Side-chain substitutions in a minibinder against a Flavobacterium PrcB-domain protein

A phenylalanine, large and aromatic, sits in a loop near the C-terminal end of the target, a PrcB C-terminal domain-containing protein from an unclassified Flavobacterium. All structures and binding effects described here are model predictions, not experimental findings.

Target sequence: MKEKLIIAVVILLHFGCQKKESANNLQALNPYEIEFSLISNGNLLGNGLEDIEAGSIWITGLTEWHDLLEKMNRHNRVSDGFIEDTIDFSAYDVLASFDQIRPHTGFVVYIDKLIEEQNNRVAHIVLKENNRGFEVVSQPYYLIKIPKSSKTVMFQ

Starting binder, 90 residues: MSEEVSLDLILEHLIQLGRAFQNNEDDLDEINRKQLESLLEALRESGSPEMRELVEQFEEAISRKDRTQAMFVLAQMIKQLREDIEEEKQ

Here is the predicted structure of the unmutated complex.
């Protein structure tokens, strides 16, 4: 750790100036949106065979990633449709969100935005019925790649 | 008034089931077969005359177990659906 960088950040905070317009060292003190890359979104069509609970998952390494892929691929190999399925976990993490199993299609889950805050990152999750669906049992999902950070990811 | 089934949603599922079809040397399992039947019905109800013709060709190919023709027609269905989606946006 570089003490000069930490001292500079603390000094700027004590003066109360330039928090929004300061150098990159101070951008993390004001919330801002982080760009992320879509890995895949869609629906699991295995009628629950995937055994994935509704909720969001922060994946930081290959073991967790391969465990999720094994579940997602339990009925149909959905990862064949991923934009990318090889993730460099030295530089990136994966965020995954899953809806509950629905009796028909037309529900969506997605991550609307990812906000960098002083002590954490906040992923904003949207669940809604977007369109009139048809009768196929489905479980919506959303997978993104995000830059790796020491900050904790929170889901809202 | 009725809200039509979203063509984007149909396309998404058609692509996923198409991959399952391509990856299996055997017939689709019961879960995928039921979903395919529901999807084809949605296309008959919501599709253009061009799409309905393609659905008939697909079903004929499946009934003959002509996987090459079935996959060819499936690719045409996906292409037609993408074109239909683009026309809705214009």

The starting design is the first running best, and the model cannot place it on the target with confidence. Every substitution is in the binder.

Trial 1. Glu3Asp/Leu9Ile/Asn32Gln makes conservative changes in the N-terminal loop, helix 1 and helix 2, at positions with no assignable contacts. After these substitutions, the binder is predicted to bind more loosely. Its placement stays uncertain, so contacts offer no explanation, and the start is kept.

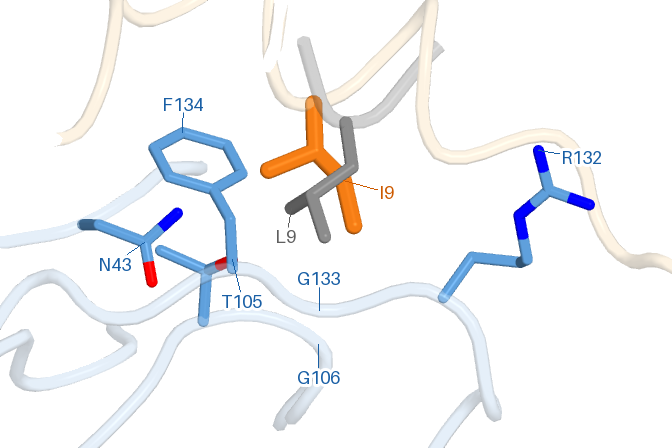
Leu9Ile, with the old side chain gray, the new one orange and target residues blue, including Thr105, Gly106 and Phe134. Dashes in these pictures mark polar contacts in a single prediction; the text counts only contacts that most of the models share.

Trial 2. Leu9Lys puts a positive charge in place of a helix 1 leucine with no established partner. The predicted effect is unfavorable for binding, and it is dropped. No reliable pose emerges to show why.

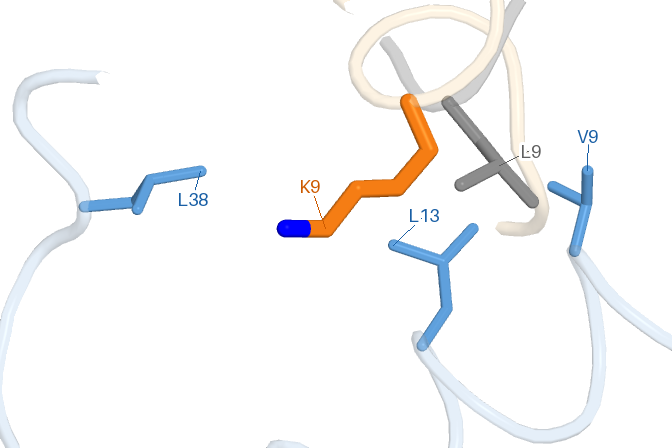
Leu9Lys near target Val9, Leu13 and Leu38, with the old binder overlaid on the new pose.

Trial 3. Leu9Phe/Ala20Leu/Asp29Tyr enlarges two helix 1 residues and makes a loop aspartate aromatic; none has known contacts. With these substitutions, the predicted hold on the target loosens. The added hydrophobic bulk brings no settled pose, and the start stands.

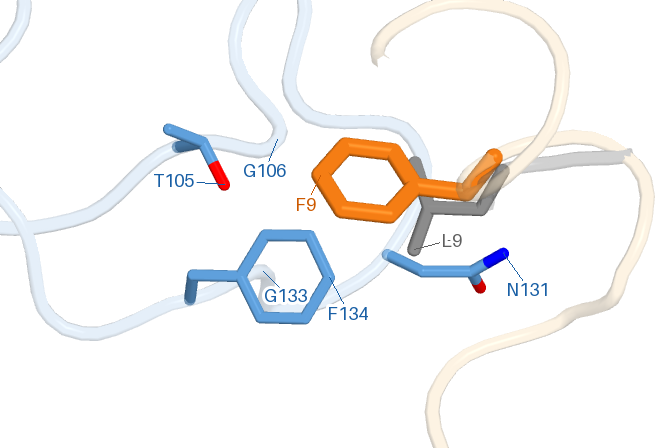
Leu9Phe near target Thr105, Gly106 and Phe134, with the old binder overlaid.

Trial 4. Glu12Leu/Gln35Lys removes a negative charge from helix 1 and adds a positive one to helix 2, where the original partners are unknown. Applied to this binder, it is predicted to yield a looser complex and is discarded. Docking remains uncertain, and the two effects cannot be separated.

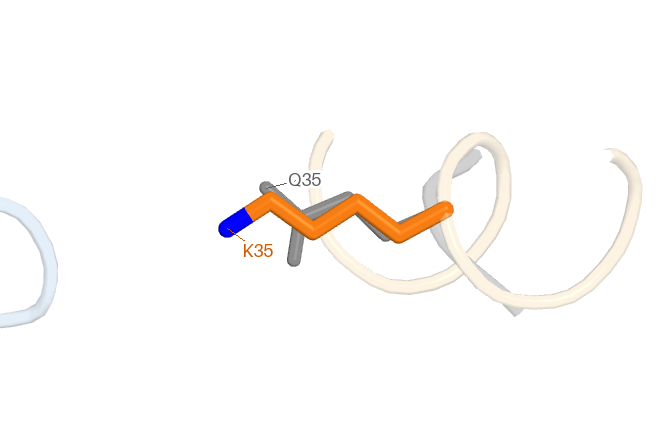
Gln35Lys, with the old binder overlaid and no target residue close enough to draw.

Trial 5. Gln16Lys exchanges a neutral helix 1 amide, without defined contacts, for a charged amine. Under this substitution, computed binding is worse, so glutamine stays. Lysine cannot accept hydrogen bonds as glutamine can, but without a dependable pose the relevance of that is unclear.

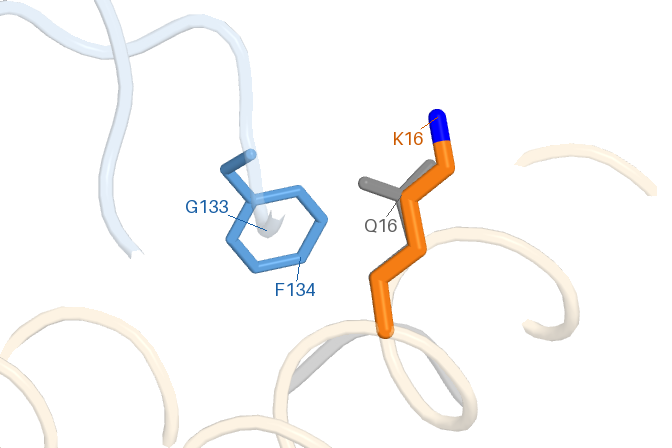
Gln16Lys near target Gly133 and Phe134, with the old binder overlaid.

Trial 6. Asp29Gln/Ile31Leu/Ala42Trp neutralizes the loop aspartate and reshapes two nonpolar helix 2 residues, all without assigned partners. In the prediction, this mutant looks like a step backward and is set aside. No trustworthy interface appears to explain it.

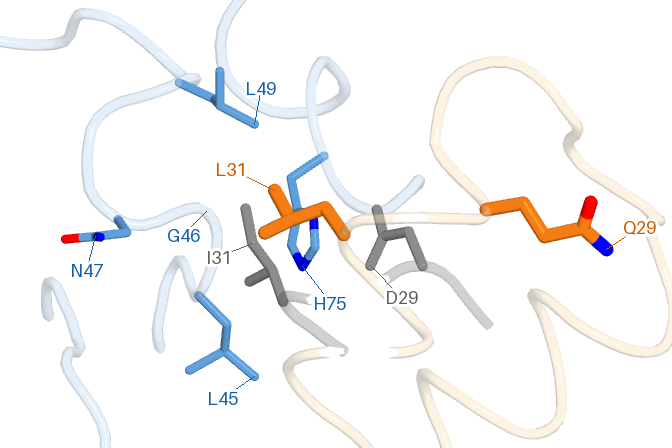
Ile31Leu and Asp29Gln near target Leu45, Gly46, Leu49 and His75.

Trial 7. Val5Leu/Ile31Tyr enlarges one residue in the N-terminal loop and one in helix 2, neither with known contacts. After this pair, the binder is expected to bind more loosely. Its position is still unresolved, and neither change is retained.

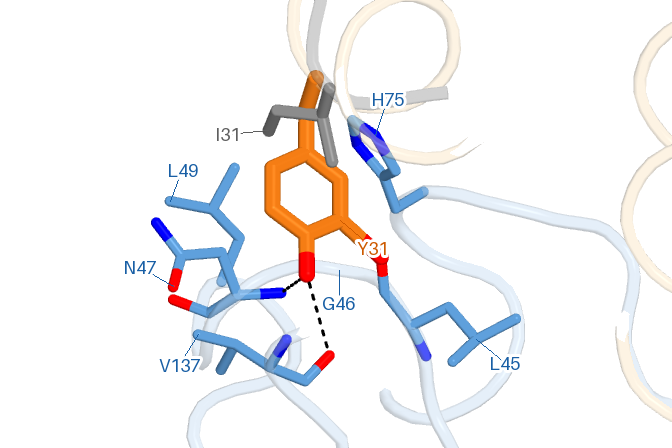
Ile31Tyr near target Leu45, Leu49, His75 and Val137.

Trial 8. His13Met/Leu17Met/Ser38Leu places two flexible methionines in helix 1 and a leucine in helix 2, replacing residues with no established partners. The modelled effect is unfavorable for binding. The extra nonpolar surface finds no definite docking site, and the start is kept.

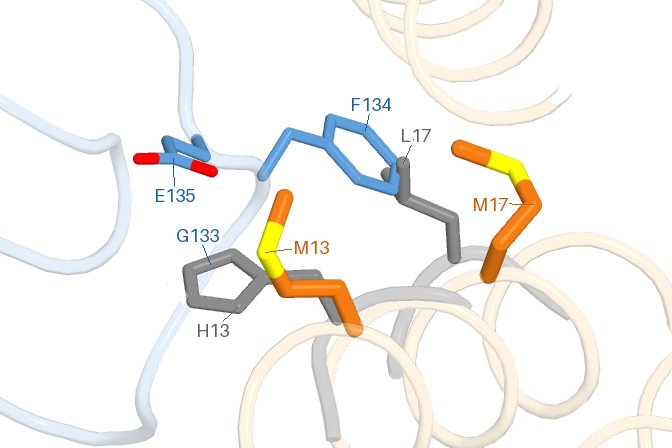
His13Met and Leu17Met near target Gly133, Phe134 and Glu135, with the old binder overlaid.

Trial 9. Glu12Thr/Ile31Thr introduces threonine into helices 1 and 2, again where contacts are undefined. With both threonines, the predicted hold loosens, and they are dropped. Threonine is a relatively poor helix former, which may contribute, but no secure pose is available to judge by.

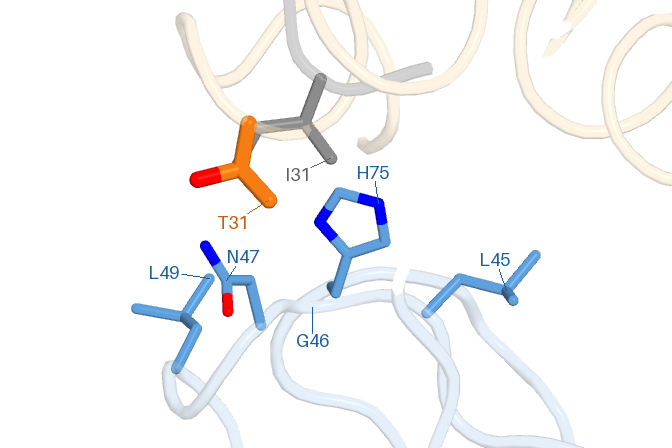
Ile31Thr near target Leu45, Gly46, Leu49 and His75.

Trial 10. Ser6Tyr/Ile31Ser adds an aromatic ring to the N-terminal loop and shrinks a helix 2 side chain; neither original has a known partner. The pair is expected to yield a looser binder and is not kept. Placement remains uncertain, leaving the cause open.

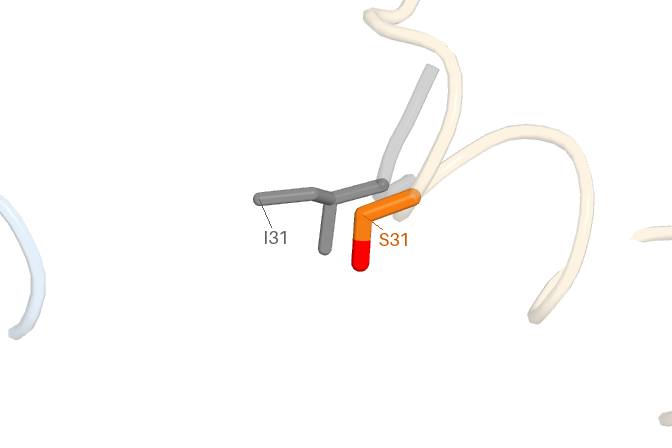
Ile31Ser, with the old binder overlaid and no target residue within drawing range.

Trial 11. Glu41Arg reverses the charge of a helix 2 residue with no assignable contacts. Under this substitution, predicted binding is better, and the variant becomes the running best. The binder now takes a defined pose, yet Arg41 makes no persistent contact with the target. One possible reason is longer-range electrostatics, since removing a negative charge could ease the approach to target Glu135.

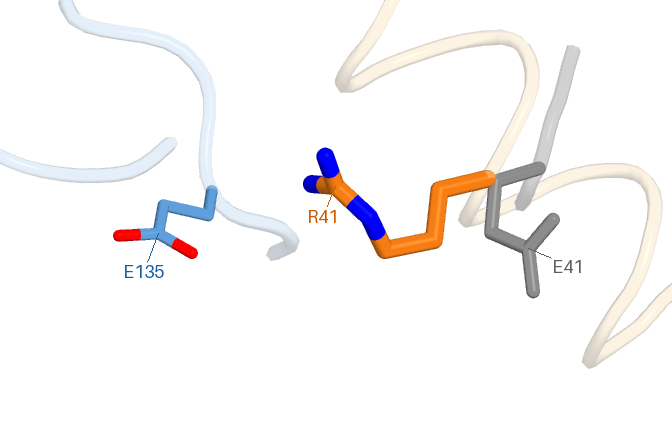
Glu41Arg with target Glu135.

Trial 12. Ile10Val removes one carbon from a helix 1 side chain that rests against target Phe134. As modelled, the mutant looks like a step backward, and Ile10 stays. The defined pose is lost, suggesting that valine is too short to maintain the nonpolar packing against the ring.

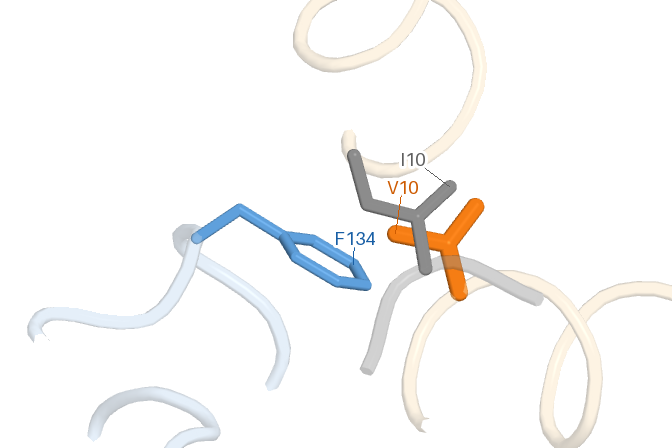
Ile10Val with target Phe134.

Trial 13. Glu3Asp/Gln35Asn shortens two side chains by one methylene each. Glu3, in the N-terminal loop, has no lasting target contact. Gln35, in helix 2, hydrogen-bonds to the backbones of target Leu45 and Val137 and lies against target Val136. After these substitutions, the binder is predicted to bind far more tightly, and both are carried forward. Asp3 forms a backbone hydrogen bond with target Arg132, while Asn35 keeps the Leu45 bond and Val136 contact but gives up the Val137 bond. Binder Ser6 now meets target Asn131, and binder Leu9 meets target Thr105 and Gly106. The shorter amide may let the binder seat more closely, but neither substitution is tested alone, and Glu3Asp also appears in the less favorable combination of trial 1.

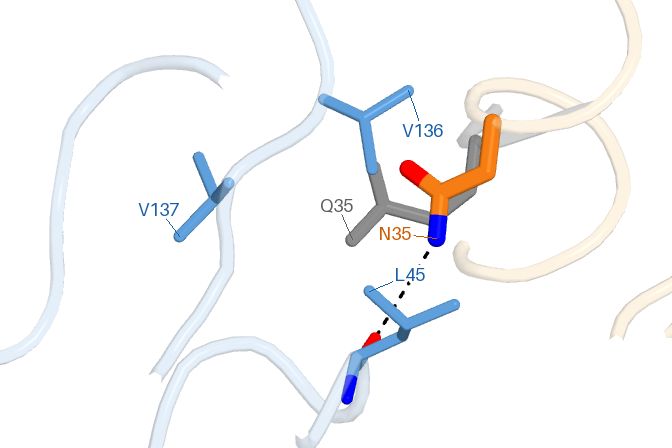
Gln35Asn with target Leu45, Val136 and Val137.

Trial 14. Ser6Asp/Leu7Pro/His13Val alters the start of helix 1 and its target-facing side. Ser6 touches target Asn131, Leu7 has no stable target contact, and His13 lies against target Leu45, Thr105 and Phe134. The predicted effect is favorable for binding, and all three enter the running best. Asp6 hydrogen-bonds to target Asn130 and both contacts and pairs backbone to backbone with target Arg132, which Pro7 only grazes. Val13 retains Leu45 and Phe134 but not Thr105. Binder Glu12 gains contact with target Gly42 and Asn43, including a hydrogen bond to the latter's backbone, while binder Leu9 and Leu39 leave Phe134. Aspartate followed by proline often stabilizes a helix start, and compact valine may suit its nonpolar neighbors better than histidine, though the individual contributions are unresolved.

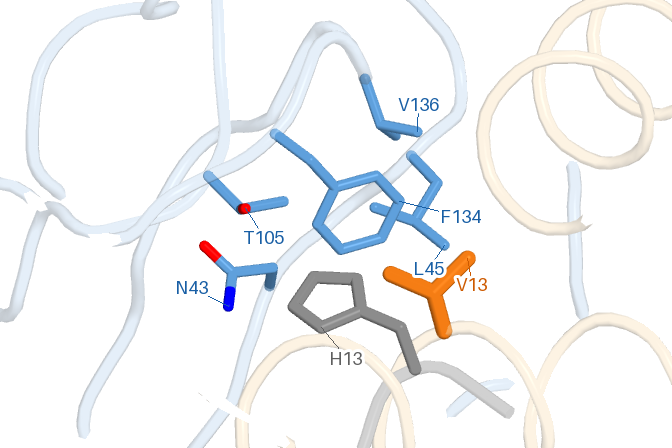
His13Val with target Asn43, Leu45, Thr105, Phe134 and Val136.

Trial 15. Glu4Asp/Val55Ala shortens a loop residue that brushes target Arg132 and a helix 3 residue with no steady partner on the target. With this pair, the predicted hold is essentially unchanged, and the running best stands. Asp4 gains a backbone hydrogen bond with Arg132, and Ala55 forms no lasting contact. The new bond may add little because binder Asp6 already secures that loop.

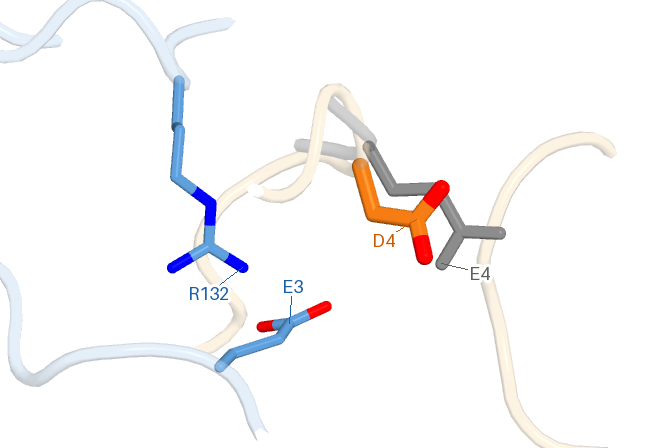
Glu4Asp with target Glu3 and Arg132, with the old binder overlaid.

The best design overall is that of trial 14, Glu3Asp/Ser6Asp/Leu7Pro/His13Val/Gln35Asn/Glu41Arg. It has a confidently modelled interface and is predicted to bind far better than the start.

Final sequence: MSDEVDPDLILEVLIQLGRAFQNNEDDLDEINRKNLESLLRALRESGSPEMRELVEQFEEAISRKDRTQAMFVLAQMIKQLREDIEEEKQ

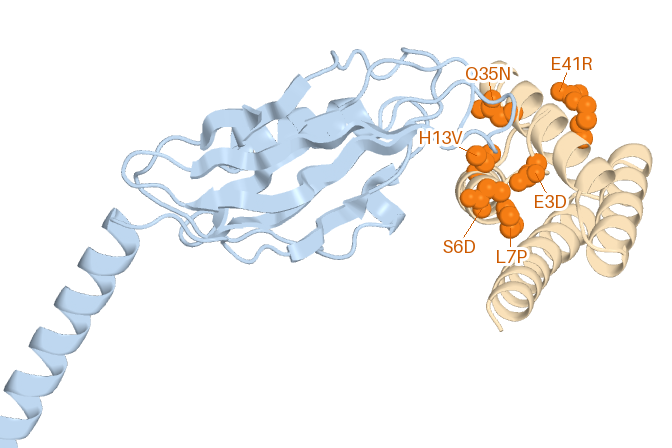
The final complex, with the target pale blue, the binder pale orange and side chains that differ from the start as orange spheres.

The predictions favor a nonpolar cluster around target Phe134, supplied by binder Val5, Ile10, Val13 and Ala42, with the full length of isoleucine at position 10. Binder Leu9 covers target Thr105 and Gly106, and binder Ile31 covers target Gly46, Leu49 and His75.

Around these patches, the modelled interface uses polar residues, often bonded to the target's loop backbone. Binder Asp6 engages target Asn130 and Arg132, binder Glu12 and Gln16 engage target Asn43, binder Asn35 engages target Leu45, and binder Ser38 engages target Glu135. Binder Asn23, Asp29 and Asn32 hydrogen-bond to target Arg77, His75 and Asn76, respectively, while binder Arg19 lies against target Asp80. Arginine is favored over glutamate at binder position 41 despite making no steady contact.

The predictions argue against shortening binder Ile10 and against lysine at binder positions 9 or 16. Combinations that replace binder Glu12 or Ile31, or add aromatic bulk, also fare worse. Those results and the lysine results are weaker guidance, because they come from designs with no reliable pose.